Engineer: The target is a heavy metal-associated protein.

Target sequence: MTIVKYKTNIHCGSCIKSVTPVLNNLDNIDLWKVDLEHDDKILEVTIDDEDKNSVVEAVKSAGFEIEEIQ

Starting binder sequence: SRMRMMIVKFYLRILRAYIERLQEMRRQGRVRPAHEQAALDEAISFYDWLAEEVRRAEENGEEIPEWDLEQYELTLRIEIRILRDALEEILRNR

Co-folded model of the target and the binder:
Amino acid sequence: MTIVKYKTNIHCGSCIKSVTPVLNNLDNIDLWKVDLEHDDKILEVTIDDEDKNSVVEAVKSAGFEIEEIQ
Amino acid sequence: SRMRMMIVKFYLRILRAYIERLQEMRRQGRVRPAHEQAALDEAISFYDWLAEEVRRAEENGEEIPEWDLEQYELTLRIEIRILRDALEEILRNR
């Protein structure tokens, strides 16, 4: 399992409402959380494989910006 | 955990109280800036969704995962703070 962090613009309750179903539908992640108190709104995901792009596509499909932190 | 669910339900009741107070003020024309209007609308949308998720989980005997409850608690605290600050501003600016 690998922990991946992303910068996002997921910033509010309505954002959490929108992003929760698309992230919960991903079969390759174990858990996720958004640090809404961080300026960069860090999404942390625990991934079973190395398919980091499925998270990016899911979050973008919900209408949010996302960029992997290197 | 059952304790984390009780905390989430507690914060849901607090958020609902702020929503109801601000909705009354909106009916009185006292919620004016666009960002306060949007914050209220967003809080209502989030409240309705999460309250229904909690109701369904309890009705169906399903547990909401602990990390989801942790995320919801954080989100509720932020939404409550936003609405509390809006209410205080409205009451101050009479």
């Amino acid at each position: 399992m690998t922990i991946v962090k992303y910068k996002t613009n997921i910033h509010c309750g309505s954002c959490i409402k929108s992003v929760t179903p698309v992230l919960n539908n991903l079969d390759n992640i174990d858990l996720w959380k958004v640090d809404l108190e961080h300026d960069d709104k860090i999404l942390e995901v625990t991934i079973d494989d190395e398919d980091k792009n499925s998270v990016v596509e899911a979050v973008k499909s919900a209408g949010f910006e996302i960029e992997e932190i290197q | 955990s059952r304790m984390r669910m009780m905390i989430v339900k507690f914060y849901l009741r607090i958020l609902r109280a702020y929503i109801e107070r601000l909705q009354e003020m909106r009916r009185q024309g006292r919620v004016r800036p666009a960002h306060e209007q949007a914050a209220l609308d967003e809080a209502i949308s989030f409240y309705d969704w999460l309250a229904e998720e909690v109701r369904r989980a309890e009705e169906n005997g399903e547990e909401i995962p602990e990390w989801d409850l942790e995320q919801y608690e954080l989100t509720l605290r932020i939404e409550i703070r936003i609405l509390r600050d809006a209410l205080e501003e409205i009451l101050r600016n009479r």

Analyst: Every structure and binding outcome here is a computed prediction, with no laboratory measurement behind it.

Engineer: The first variant is T75K. In the starting design, our template, Thr75 of binder helix 3 rests against the target's Ile16 and Leu36. How does lysine fare?

Analyst: It is far inferior by the score, and the binder has no reliable predicted placement. A long, charged side chain probably fits poorly against those two hydrophobic residues. The template keeps Thr75.

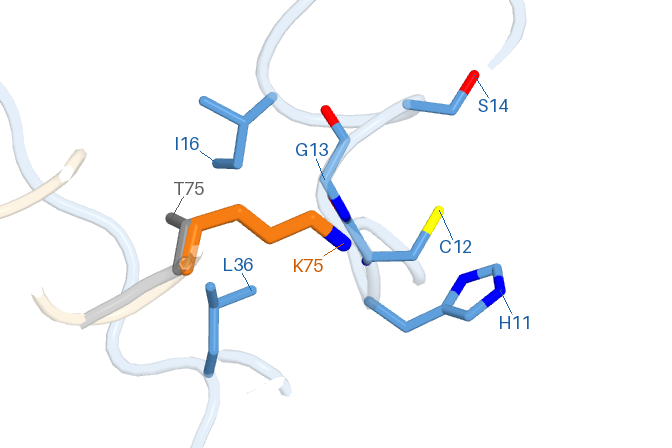
T75K overlaid on the template's pose, with the old side chain gray, the new one orange and target residues, including Ile16 and Leu36, blue. These views use one predicted model apiece and draw its polar contacts as dashes; a bond that most other predictions lack is treated as absent in the text.

Engineer: What about W49L? Trp49, in binder helix 2, lies against the target's Lys17 and Thr20.

Analyst: By the score, that variant is far inferior, so Trp49 stays. How it would dock is uncertain. Leucine is still hydrophobic, but it may be too small to cover this face of the target helix as the broad indole ring does.

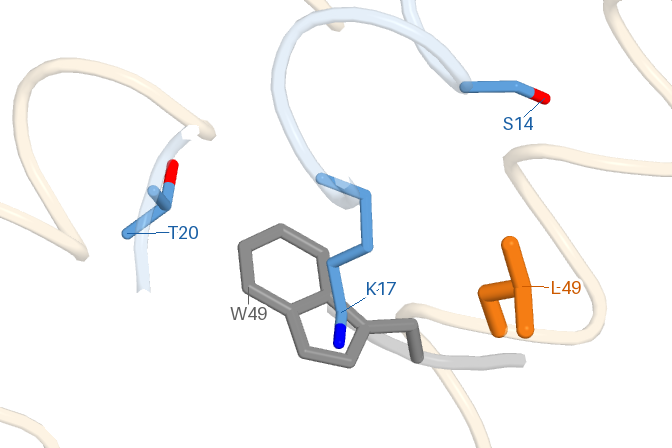
W49L beside target residues Ser14, Lys17 and Thr20.

Engineer: Phe46, also in helix 2, touches the target's Gly13. What does F46I do?

Analyst: It comes out far inferior by the score, with no dependable binding geometry, and Phe46 is retained. Glycine leaves the target's backbone exposed, and a flat ring plausibly lies on it better than branched isoleucine can.

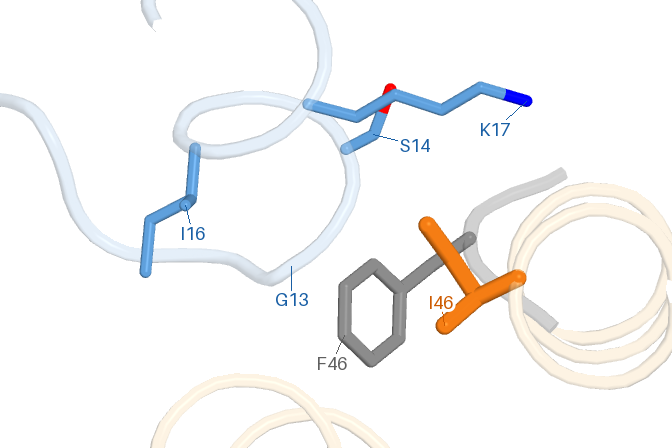
F46I near Gly13, Ile16 and Lys17 of the target.

Engineer: E42S shortens a helix 2 side chain that leans on the target's Ser14. What happens?

Analyst: This variant is superior by the score and becomes the template. Ser42 touches the target's Cys12 and hydrogen-bonds to the backbone of Ser14. Elsewhere, binder Phe46 gains contact with target Ile16, and binder Arg81 forms a salt bridge with target Glu37. A short polar group seems to suit the start of the target helix, perhaps letting the binder settle closer.

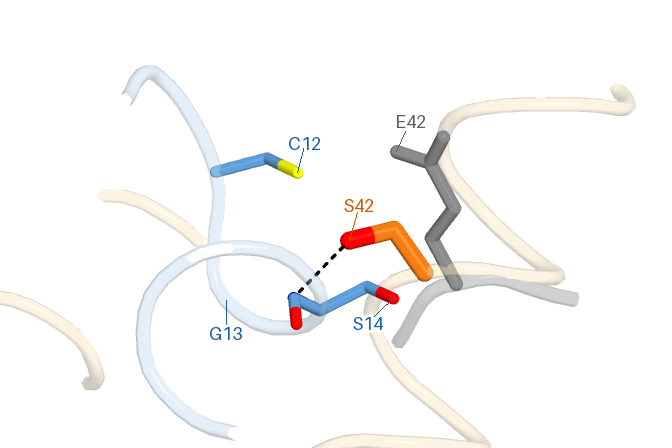
E42S with target residues Cys12, Gly13 and Ser14.

Engineer: Gln71 in helix 3 contacts the target's Ile16, Trp32, Lys33 and Val34, and hydrogen-bonds to the Val34 backbone. How does Q71I compare?

Analyst: It is inferior by the score, by a wide margin, so Gln71 remains. No trustworthy complex emerges. Isoleucine's side chain cannot hydrogen-bond, which likely leaves that backbone group on the target strand without a partner.

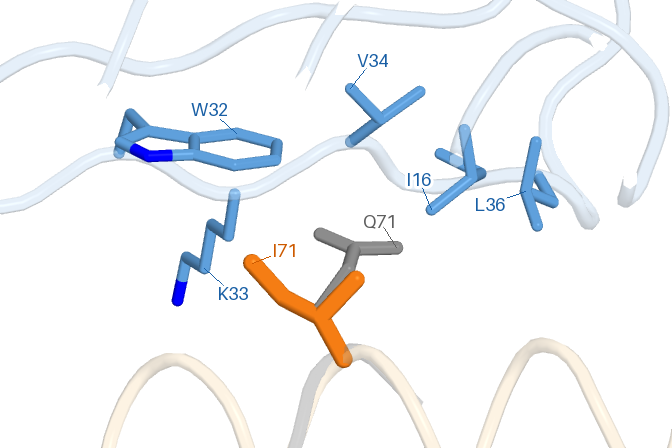
Q71I superimposed on the template's pose, near target residues Ile16, Trp32 and Val34.

Engineer: And S45E? Ser45 in helix 2 makes a hydrogen bond to the target's Lys17.

Analyst: The two are about level by the score, and the template keeps serine. Glu45 lies along the target's Lys17, forms a salt bridge with it and hydrogen-bonds to Ser14. The added contacts bring no clear gain, possibly because pairing the charges only repays the cost of taking them from water.

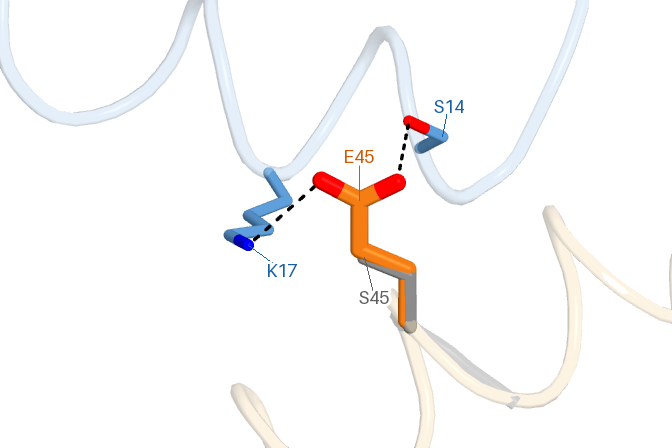
S45E next to the target's Ser14 and Lys17.

Engineer: S42N replaces the serine that touches target Cys12 and bonds to the backbone of Ser14. How does an amide do there?

Analyst: It is inferior by the score, so Ser42 stays. Asn42 rests on the target's Ser14 without the backbone hydrogen bond, and binder Phe46 loses target Ile16. That resembles the arrangement with glutamate, suggesting that the bond helps seat helix 2.

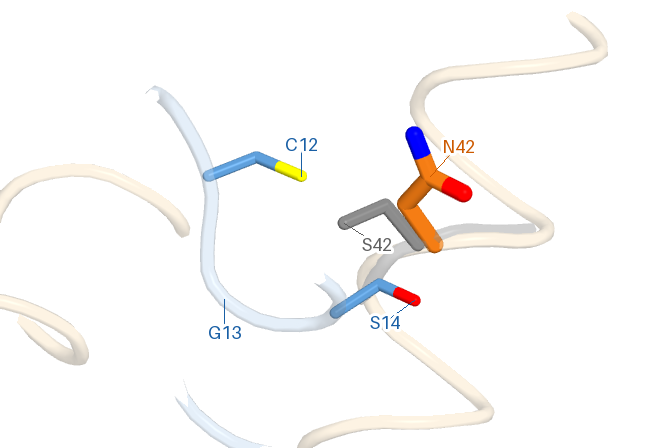
S42N alongside Cys12, Gly13 and Ser14 of the target.

Engineer: Ile82 in helix 3 has no consistent contact with the target. What comes of I82F?

Analyst: The variant is superior by the score, and Phe82 joins the template. Its ring only grazes His11 and Cys12 in a target loop, so the contacts offer little explanation for the gain.

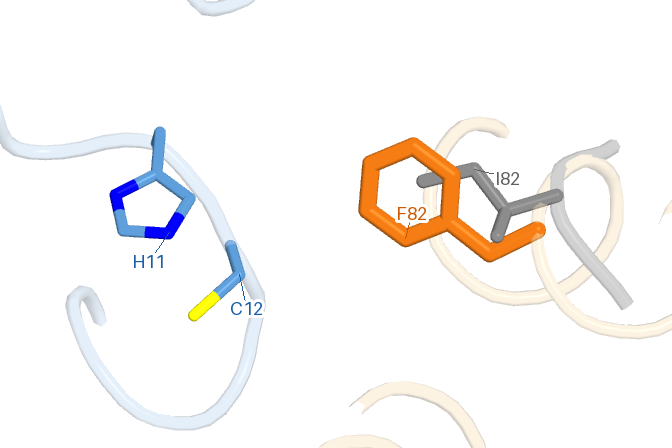
I82F with target residues His11 and Cys12.

Engineer: In this template, Gln71 meets the target's Trp32, Lys33 and Val34, still bonding to the Val34 backbone. What about Q71Y?

Analyst: Tyrosine is far inferior by the score and is not adopted. The binder's position becomes uncertain. Although tyrosine can hydrogen-bond, its bulky, rigid ring probably cannot put the hydroxyl where glutamine's amide sits.

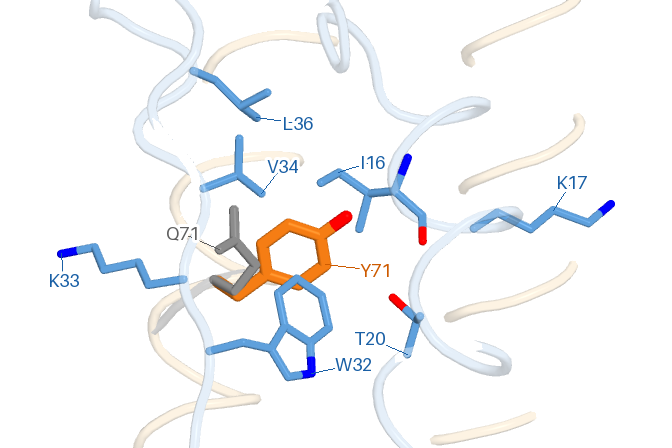
Q71Y laid onto the template's pose, near target residues Trp32, Lys33 and Val34.

Engineer: F46W enlarges the ring that now covers the target's Gly13 and Ile16. What is the result?

Analyst: By the score it is far inferior, and Phe46 stays. Trp46 keeps both contacts and also reaches target Lys17, so contacts alone do not explain the drop. The larger ring may disturb the close approach of the helices.

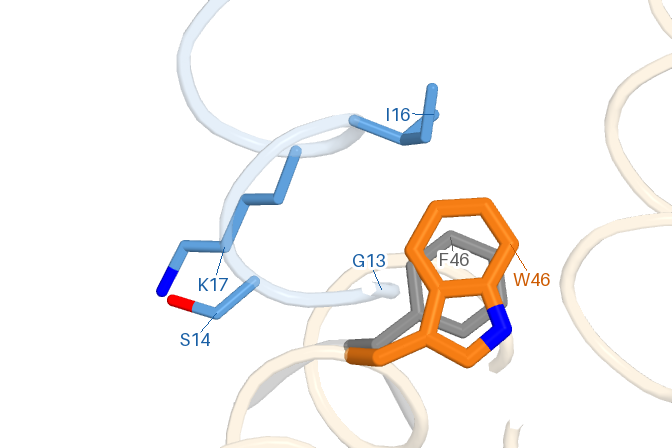
F46W among target residues Gly13, Ile16 and Lys17.

Engineer: Ser42's contact in the current template is its hydrogen bond to the backbone of target Ser14. How does S42D fare?

Analyst: It is roughly equal by the score, leaving the template unchanged. Asp42 preserves that bond, adds another to Ser14 and touches target Cys12. Serine and aspartate both make the backbone bond, whereas glutamate and asparagine do not, so it appears to matter more than charge.

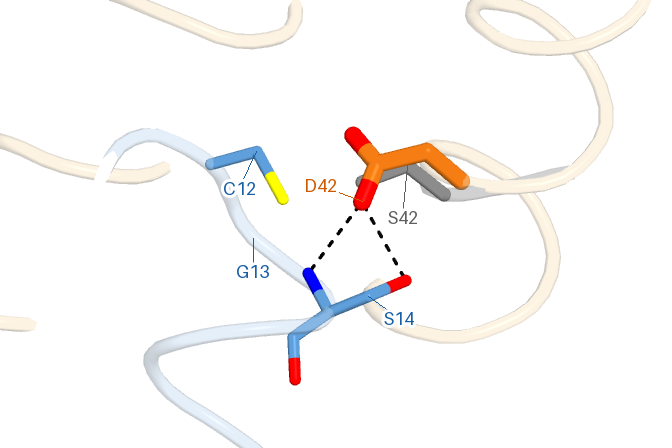
S42D beside the target's Cys12, Gly13 and Ser14.

Engineer: Glu79 in helix 3 sits against target Gly13 and hydrogen-bonds to its backbone. What does E79T give?

Analyst: A variant that is far inferior by the score, with no well-defined docking. Threonine is presumably too short to reach the start of the target helix, where exposed backbone amides welcome a carboxylate. Glu79 is kept.

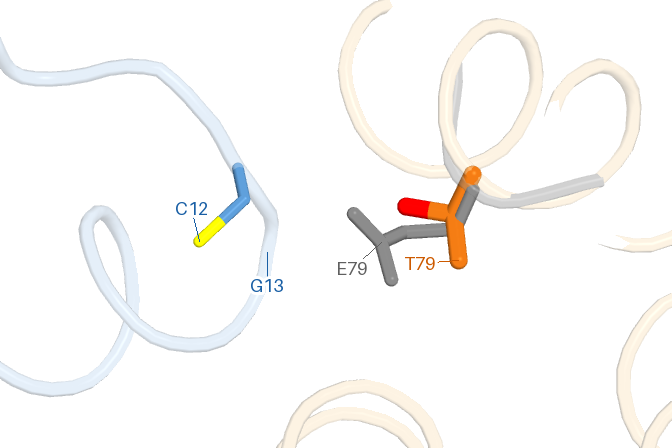
E79T overlaid on the template's pose, with target residues Cys12 and Gly13.

Engineer: F82G removes the ring that brushes the target's His11 and Cys12. How does it compare?

Analyst: It is about even by the score, so Phe82 remains. Gly82 makes no lasting contact with the target. The ring therefore looks dispensable, and the earlier gain may owe more to removing isoleucine than to adding phenylalanine.

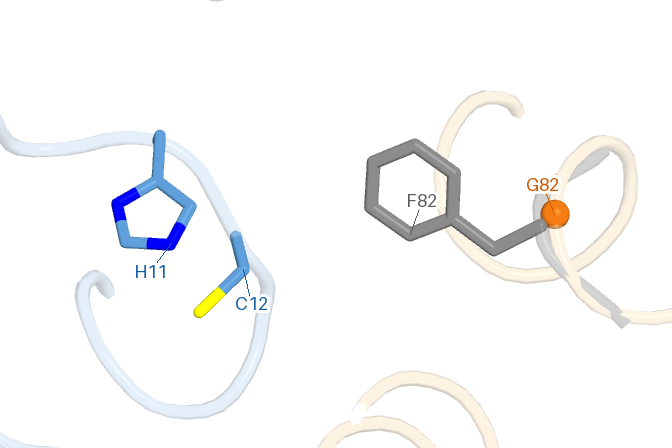
F82G near His11 and Cys12 of the target.

Engineer: What about F46L, where phenylalanine lies over target Gly13 and Ile16?

Analyst: Leucine proves far inferior by the score, and the template holds. The prediction cannot place this binder with any certainty. With isoleucine and tryptophan also well behind, the site seems to need a flat ring of phenylalanine's size.

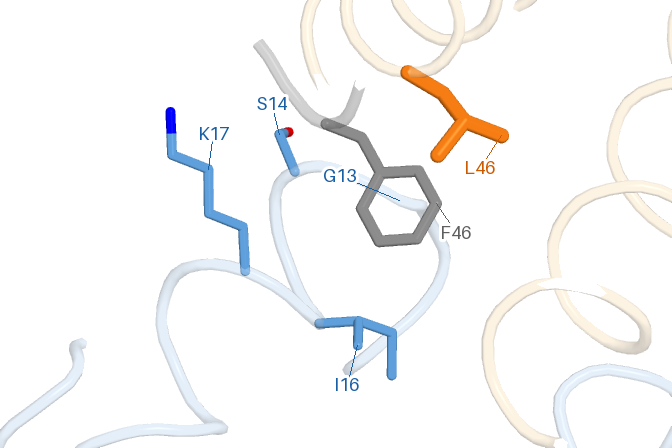
F46L with target residues Gly13, Ser14, Ile16 and Lys17.

Engineer: Q71D puts an acid where glutamine touches the target's Trp32, Lys33 and Val34 and bonds to the Val34 backbone. What happens?

Analyst: That substitution is far inferior by the score, so Gln71 carries on. No convincing arrangement is predicted. Aspartate is shorter and, when charged, cannot donate a hydrogen bond. All three replacements suggest that glutamine's reach and amide matter together.

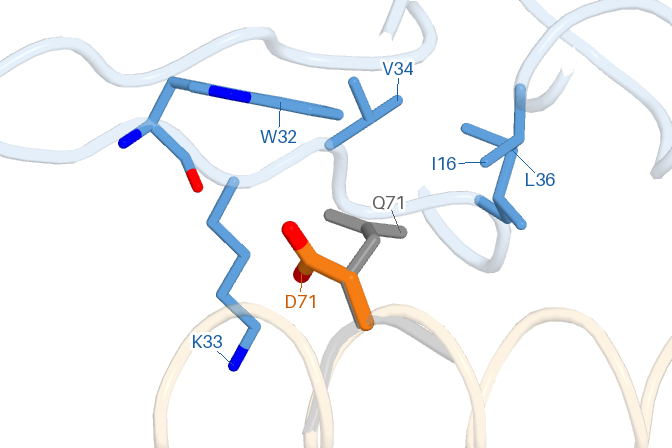
Q71D superimposed on the template's pose, beside the target's Trp32, Lys33 and Val34.

Engineer: Asp68 in helix 3 makes only glancing contact with target Asn24. How does D68M do?

Analyst: It is far superior by the score and becomes the template. Met68 nestles against the target's Trp32, and neighboring binder Trp67 now touches Trp32 too. A flexible, nonpolar side chain likely suits that aromatic surface better than a carboxylate, extending the hydrophobic patch.

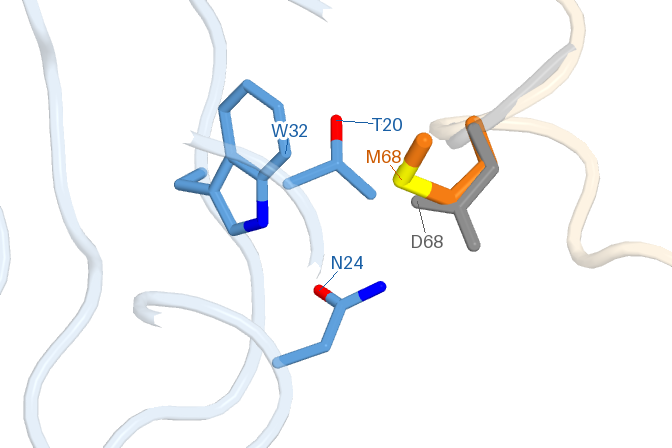
D68M with target residues Thr20, Asn24 and Trp32.

Engineer: Which design is best overall?

Analyst: The one carrying E42S+D68M+I82F. It is far superior to the start by the score, and its interface is predicted with confidence.

Final binder sequence: SRMRMMIVKFYLRILRAYIERLQEMRRQGRVRPAHEQAALDSAISFYDWLAEEVRRAEENGEEIPEWMLEQYELTLRIEIRFLRDALEEILRNR

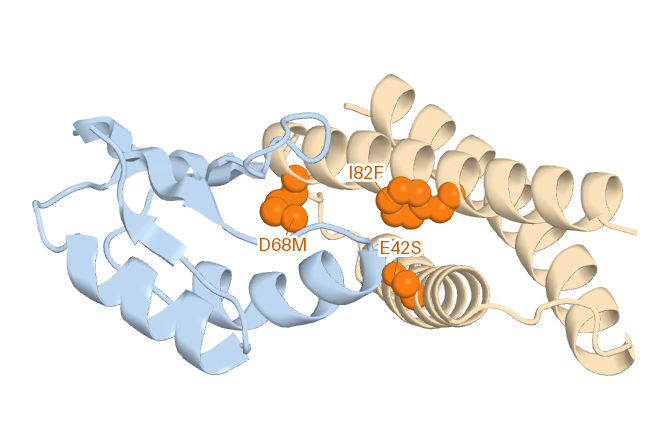
The whole final complex, with the target pale blue, the binder pale orange and the side chains of E42S+D68M+I82F as orange spheres.

Engineer: So what does this target want from a binder?

Analyst: The predictions favor hydrogen bonds to its backbone, surrounded by closely fitted packing. The binder supplies those bonds through serine or aspartate at position 42 to target Ser14, Glu79 to target Gly13, and Gln71 to target Val34.

For packing, they favor Phe46 over the target's Gly13 and Ile16, and Trp49 across its Lys17 and Thr20. On binder helix 3, Trp67 and Met68 cover target Trp32, while compact Thr75 fits against target Ile16 and Leu36. Binder Leu74 and Ile78 also contact Leu36, and binder Arg81 pairs with target Glu37, though no variant tests those three.

The predictions disfavor lysine at binder position 75, leucine at 49, threonine at 79, glutamate or asparagine at 42, aspartate at 68, and every replacement tried for Phe46 or Gln71. Positions 45 and 82 look more forgiving, although isoleucine trails phenylalanine at 82. Extra contacts alone do not ensure better predicted binding: each side chain's reach, shape and chemistry need to match its patch of the target.